The target is an acylhydrolase from Eubacteriales.

Target sequence: MRTILCYGDSNTHGYNPKNGLRFPYHVRWTGMLADLLGPEYHVIEAGLNGRTTVLTDPLEPYVNGGLFLHMSLRMHKPEDLVIIMLGSNDLKRIFGEQTARQIAENAGKLVEKTKELTASFNKEGIPSKILLVSPIEIGEGMAQKSVWKESFGGESAVIRSRQFPEEFEKEARRQGVHYMNAAAYAQASERDSLHLDEEGHEKLAMAMYHKILEIFQEEDQEAKE

Starting binder sequence: MAIPYTPEQRENQDQTKEEFREYKRYAEEHPGEDDDAAEELQEFLDELYEAGLDEFGDPIPQQ

Here is the predicted structure of the unmutated complex.
Amino acid sequence: MRTILCYGDSNTHGYNPKNGLRFPYHVRWTGMLADLLGPEYHVIEAGLNGRTTVLTDPLEPYVNGGLFLHMSLRMHKPEDLVIIMLGSNDLKRIFGEQTARQIAENAGKLVEKTKELTASFNKEGIPSKILLVSPIEIGEGMAQKSVWKESFGGESAVIRSRQFPEEFEKEARRQGVHYMNAAAYAQASERDSLHLDEEGHEKLAMAMYHKILEIFQEEDQEAKE
Amino acid sequence: MAIPYTPEQRENQDQTKEEFREYKRYAEEHPGEDDDAAEELQEFLDELYEAGLDEFGDPIPQQ
Repeated sequence: MRTILCYGDSNTHGYNPKNGLRFPYHVRWTGMLADLLGPEYHVIEAGLNGRTTVLTDPLEPYVNGGLFLHMSLRMHKPEDLVIIMLGSNDLKRIFGEQTARQIAENAGKLVEKTKELTASFNKEGIPSKILLVSPIEIGEGMAQKSVWKESFGGESAVIRSRQFPEEFEKEARRQGVHYMNAAAYAQASERDSLHLDEEGHEKLAMAMYHKILEIFQEEDQEAKE
Repeated sequence: MAIPYTPEQRENQDQTKEEFREYKRYAEEHPGEDDDAAEELQEFLDELYEAGLDEFGDPIPQQ
């Protein structure tokens, strides 16, 4: 049985842009992913609304992604794969004009911490596999009518989010970890330009499913040698 | 006046508290790691304090 930890924000938690509640388990992408993978896999959900990479919100300091990564990793050890999808909340105005490069490098700090900690979970010193996922784009409606407009500001957040794939892929290569571009498969809902709707969750679940199978097929081929 | 927490912020606080309780229970169930676990727990608590959180993950009011 392979254990997969999904460490993320509101789009991993399953925030429903229609009503502010959480999508049911079998609707949100982590639950759909577990259904698709079947009993050979154990998918652990670790999404928190508002989670950043490593930035501290003084009103909600616990959303700093660097603070609870240790707890999640230790409580669920050993992990075969850790999926990190964070960065959208780093775009918020309260953090200043974080560039896509700065955000990707900050996500890389979580990757580094994950390697160090998970390597300590076994005598061989082998870290868990890591999949760094660049988040979906902020929708163009963010600057106009989204309830999140005050938090994210205007066009700058949209533009910077579109730069995530390039910067996150560079960071994944620098870190020597797996990479996937969520924006190639799923879009923010038109309702709030930030969160996945049901269709977006399904598309992301399918993309994650195929990527995960690819990652472990690579491992199986290497082990034959 | 203090700004009231939104329903979402309250849910985040509750989730954080639950995760903290789970971690403490995990540490108790793995006593063979006491010295390393105690040091790691203290480092974690220090990081929470530096981030303005108490030992249960609640925000610490500023003076």

All structures and binding effects here come from computation, not from experiment.

Problem: The first round mutates binder Glu8 to Asp, Tyr23 to Ser, Glu40 to Asp and Leu53 to Asp. On the first helix, Glu8 hydrogen-bonds to target Asn49, and Tyr23 lies against target Met71, Arg74 and Met75. On the second, Glu40 forms a salt bridge with Arg74. Leu53, in a loop, meets target Pro61, Tyr62 and Phe68. What happens?

Solution: The variant is expected to be a far weaker binder, with no reliable placement. Shorter acids may miss their partners, and Ser and Asp remove hydrophobic surface, but the effects cannot be separated.

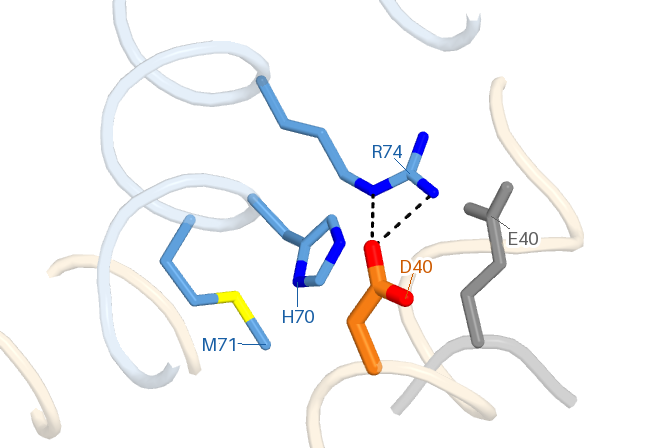
Glu40 to Asp near target His70, Met71 and Arg74, with the old side chain gray, the new one orange and target residues blue. Dashes in these pictures mark polar contacts in a single prediction; some don't hold up in repeat predictions, and the text doesn't count them.

Problem: The binder takes Tyr23 to Arg, Glu40 to Asn, Glu47 to Gln and Ala51 to Tyr. The first two residues contact target Arg74; on the second helix, Glu47 grazes target Leu67 and Ala51 rests against it. How does this fare?

Solution: The calculation strongly disfavors it and finds no convincing pose. Adding positive charge beside Arg74 while removing its acidic partner is a plausible cause.

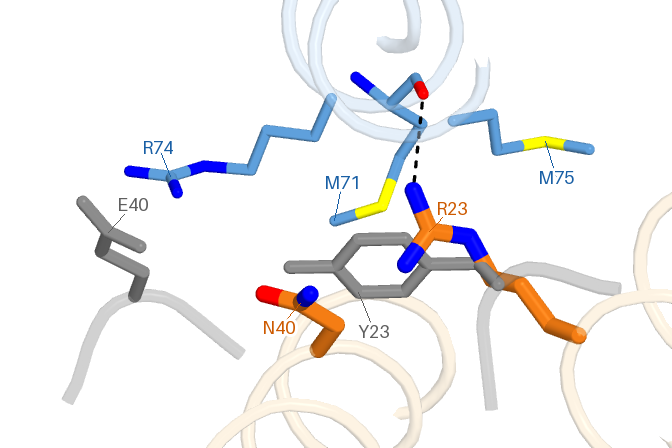
Tyr23 to Arg and Glu40 to Asn, with target Met71, Arg74 and Met75.

Problem: Binder Pro59, a loop residue touching target Tyr62, becomes Val. What is the effect?

Solution: This is predicted to be helpful, and the variant becomes the working design. Val59 reaches target Pro61 as well as Tyr62, probably covering the patch better with its branched side chain. Binder Gln13 also gains a hydrogen bond to Tyr62.

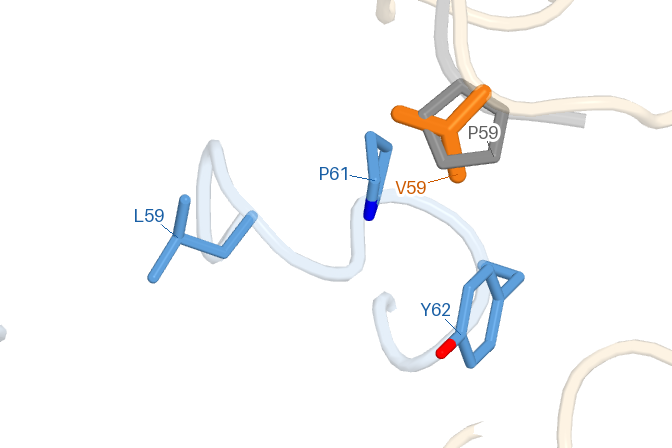
Pro59 to Val, with target Leu59, Pro61 and Tyr62.

Problem: This round mutates binder Glu11 to Ala and Leu48 to Glu. Glu11, on the first helix, brushes target His13; Leu48, on the second, sits against target Leu67 and Phe68. Is the pair favored?

Solution: The modelled interface deteriorates, so neither is kept. Ala11 has no lasting contact and Glu48 only skims Leu67. A charge likely suits this hydrophobic patch poorly.

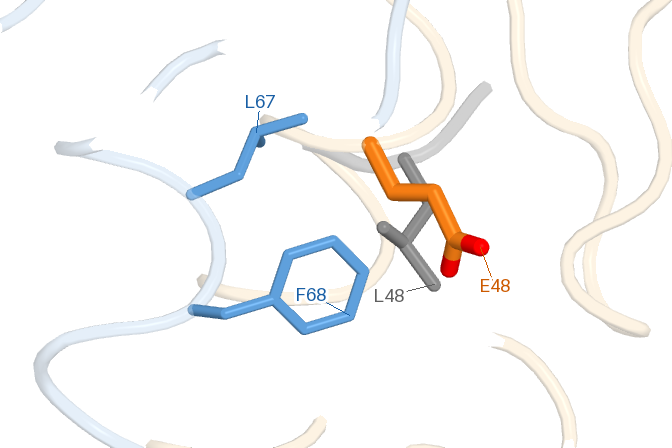
Leu48 to Glu, with target Leu67 and Phe68.

Problem: The binder mutations are Glu8 to Ile, Asn12 to Gln, Tyr23 to Trp and Leu53 to Asn. Glu8 now grazes target Tyr15, while nearby Asn12 hydrogen-bonds to the backbone of target Asn49. Tyr23 and Leu53 retain their original contacts. What follows?

Solution: They are expected to reduce affinity sharply, and the binder's position becomes uncertain. Trp may be too bulky and Asn too polar, though no single mutation can be blamed.

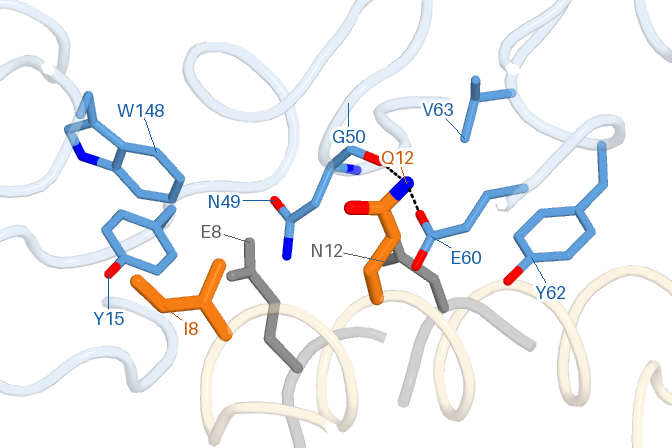
Asn12 to Gln and Glu8 to Ile, with target residues including Tyr15, Asn49 and Tyr62.

Problem: Binder Thr16, on the first helix against target Tyr62 and Phe68, becomes Val, and Ala51, against target Leu67, becomes Trp. How does the design respond?

Solution: A weaker binder is expected, and the working design stands. Val16 adds target Leu48, but Trp51 trades Leu67 for target Thr56 and Pro58, and binder Leu53 loses Phe68. The large ring may not fit where Ala did.

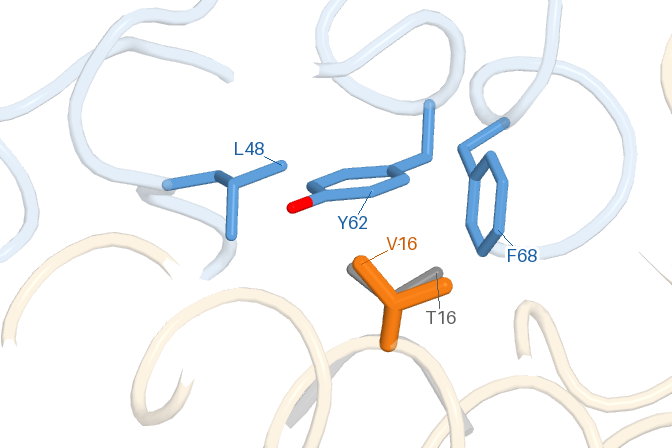
Thr16 to Val, with target Leu48, Tyr62 and Phe68.

Problem: On the binder's first helix, Glu11 changes to Arg and Ala27 to Val. Glu11 brushes target His13, and Ala27 has no regular partner. Does it matter?

Solution: The calculation favors the pair, and both carry forward. Arg11 lightly touches target Gly20 and Leu21, Val27 makes no steady contact, and binder Gln13 loses its hydrogen bond. These contacts do not explain the gain.

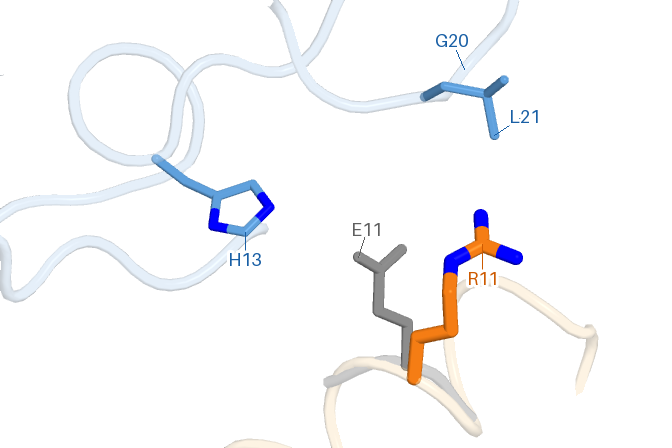
Glu11 to Arg, with target His13, Gly20 and Leu21.

Problem: Binder Tyr23, beside target Met71, Arg74 and Met75, and Leu53, beside target Pro61, Tyr62 and Phe68, both become Lys. What is predicted?

Solution: The pair is predicted to be very harmful, leaving no trustworthy pose. Both sites are largely hydrophobic, and Arg74 may also repel Lys23.

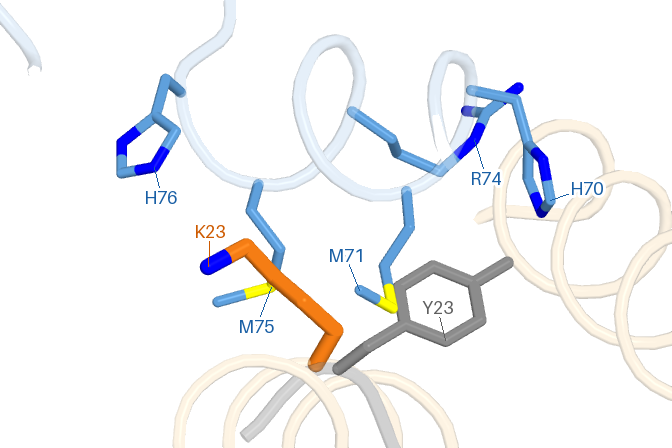
Tyr23 to Lys, laid onto the earlier design's pose, with target residues including Met71, Arg74 and Met75.

Problem: With the same starting contacts, binder Tyr23 goes to Asn and Leu53 to Val. How do uncharged replacements fare?

Solution: These are also heavily disfavored, without a dependable pose. Size and shape probably matter alongside charge, although neither position is tested alone.

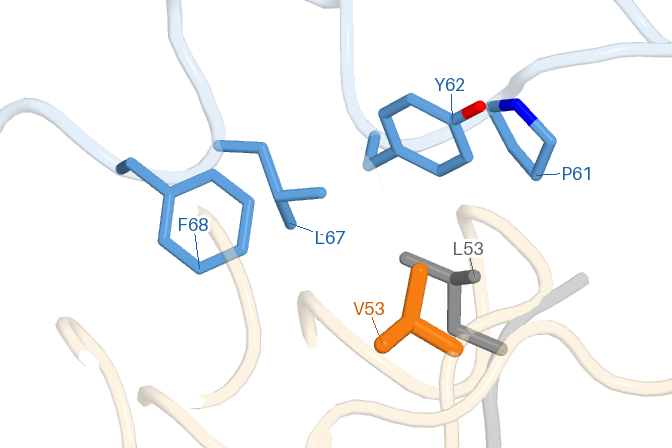
Leu53 to Val, with target Pro61, Tyr62, Leu67 and Phe68.

Problem: The next round changes only binder Gln13, which leans on target Tyr62, to Asn. What does one methylene less do?

Solution: The modelled interface deteriorates badly. Asn13 hardly reaches Tyr62, and binder Phe44 loses target His70. The amide is retained, so side-chain length appears to matter.

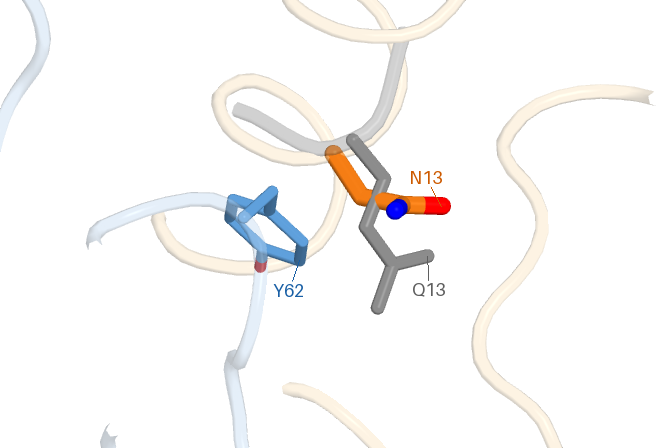
Gln13 to Asn, with target Tyr62.

Problem: The binder takes Asn12 to Thr, Phe20 to Leu, Glu22 to Arg and Phe44 to Leu. Asn12 touches target Leu48 and Tyr62 and bonds to the Asn49 backbone. Further along that helix, Phe20 meets target Met71 and Glu22 grazes Met75. On the second helix, Phe44 contacts target Leu67, Phe68, His70 and Met71. What is the net result?

Solution: The set is expected to enhance affinity and enters the working design. Thr12 keeps Leu48 and Tyr62 but loses Asn49, Leu20 only brushes Met71, Arg22 settles against Met75, and Leu44 retains just Met71. Binder Gln13 regains its bond to Tyr62, and Thr16 reaches target Leu48. Better seating of the first helix may outweigh the losses, but credit cannot be assigned.

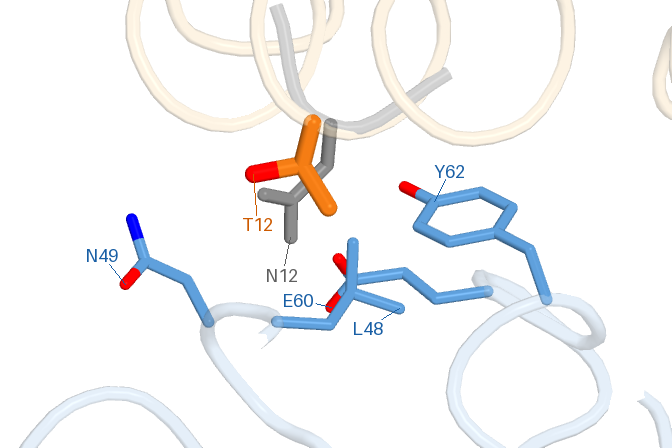
Asn12 to Thr, with target Leu48, Asn49, Glu60 and Tyr62.

Problem: Now binder Glu8 becomes Gln, Ala37 becomes Leu and Gln62 becomes Pro. Glu8 touches target Tyr15 and hydrogen-bonds to Asn49. Ala37, on the second helix, skims target Arg74, and Gln62, in the tail, skims target Pro58. Which way does this go?

Solution: A stronger binder is expected, so all three stay. Gln8 keeps its neighbors without the hydrogen bond, Pro62 has no lasting contact, and Leu37 lies against Arg74. Covering that arginine's hydrocarbon stem may contribute.

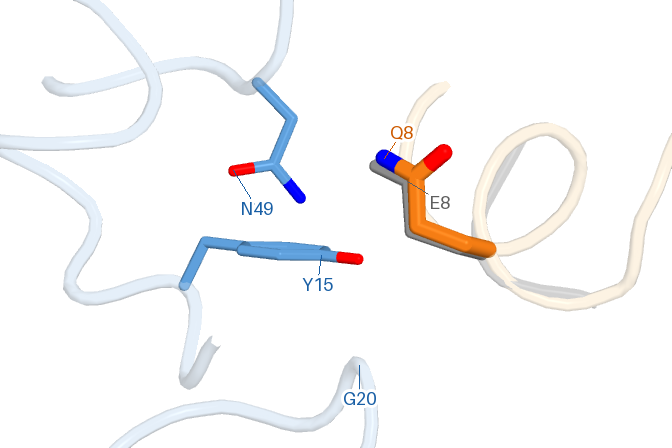
Glu8 to Gln, with target Tyr15, Gly20 and Asn49.

Problem: This round makes binder Gln13 to Asn, Asp36 to Gly and Ile60 to Leu. Gln13 hydrogen-bonds to target Tyr62; the others have no steady target contact. What happens?

Solution: The combination is predicted to be very harmful, with no settled pose. Asn13 alone was already costly in the calculation, and Gly36 may loosen the second helix.

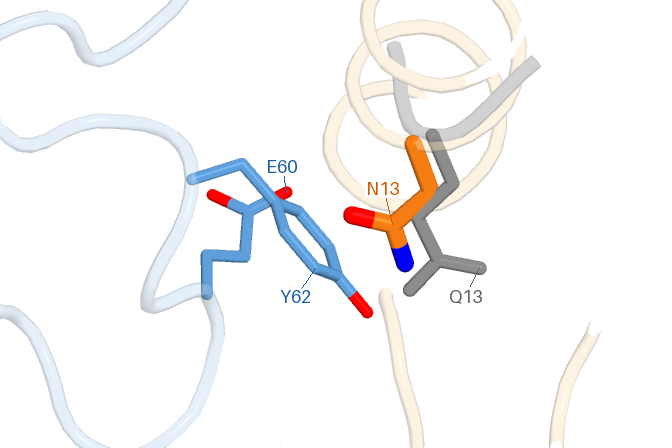
Gln13 to Asn, with target Glu60 and Tyr62.

Problem: Binder Leu48, against target Leu67 and Phe68, changes to Met. How does this hydrophobic exchange fare?

Solution: It is expected to reduce affinity greatly. The binder shifts, leaving Met48 just grazing target Pro61. Binder Leu44 takes over Leu67 and Phe68, but hydrogen bonds from binder Tyr5 and Gln9 are lost. Leucine's branched shape seems to matter, beyond its hydrophobicity.

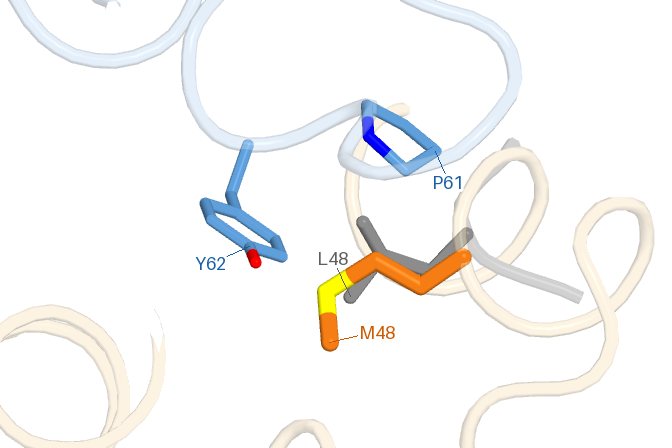
Leu48 to Met, with the old binder laid onto the new pose near target Pro61 and Tyr62.

Problem: The binder takes Gln13 to Ile, Thr16 to Ile, Asp34 to Glu and Leu37 to Tyr. Gln13 bonds to target Tyr62, Thr16 touches target Leu48, Tyr62 and Phe68, and Leu37 meets target Arg74. Asp34, in a loop, has no regular partner. What is the outcome?

Solution: The calculation strongly disfavors them and cannot place the binder reliably. Ile13 cannot form the side-chain hydrogen bond, and Ile16 or Tyr37 may crowd the interface.

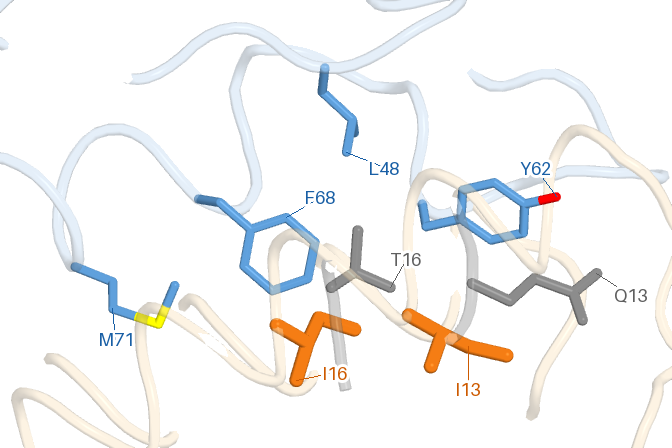
Thr16 to Ile and Gln13 to Ile, laid onto the earlier design's pose, with target Leu48, Tyr62, Phe68 and Met71.

The best design comes from round twelve and includes the mutations of rounds three, seven and eleven. It is expected to be a far stronger binder than the starting design.

Final sequence: MAIPYTPQQRRTQDQTKEELRRYKRYVEEHPGEDDDLAEELQELLDELYEAGLDEFGDVIPPQ

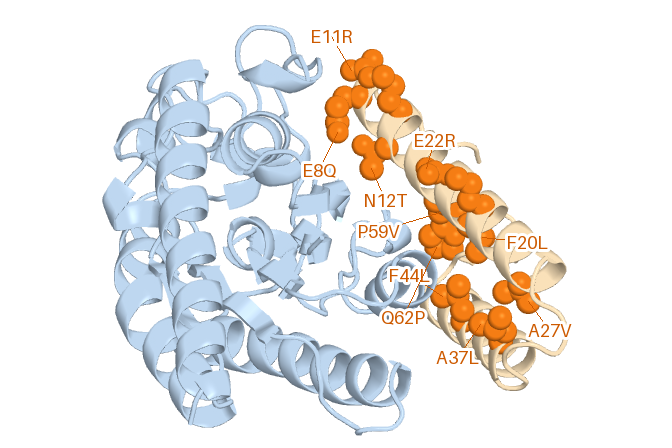
The final complex, with the target pale blue, the binder pale orange and side chains that differ from the start as orange spheres.

The predictions favor closely fitted side chains around target Pro61, Tyr62, Leu67 and Phe68. Single mutations support binder Gln13 for its reach, Leu48 for its shape and Val59 for its coverage. Thr12, Thr16, a small Ala51 and Leu53 complete this patch. Around target Met71, Arg74 and Met75, the favored design has aromatic Tyr23 and Tyr26, hydrophobic Leu37 and acidic Glu40, though that evidence is less direct. Binder Tyr5, Gln9, Arg11 and Gln15 supply hydrogen bonds to target loops and a strand. The predictions argue against shortening Gln13, replacing Leu48 or putting charges on the hydrophobic patches, and every combination that replaces Tyr23 or Leu53 is strongly disfavored.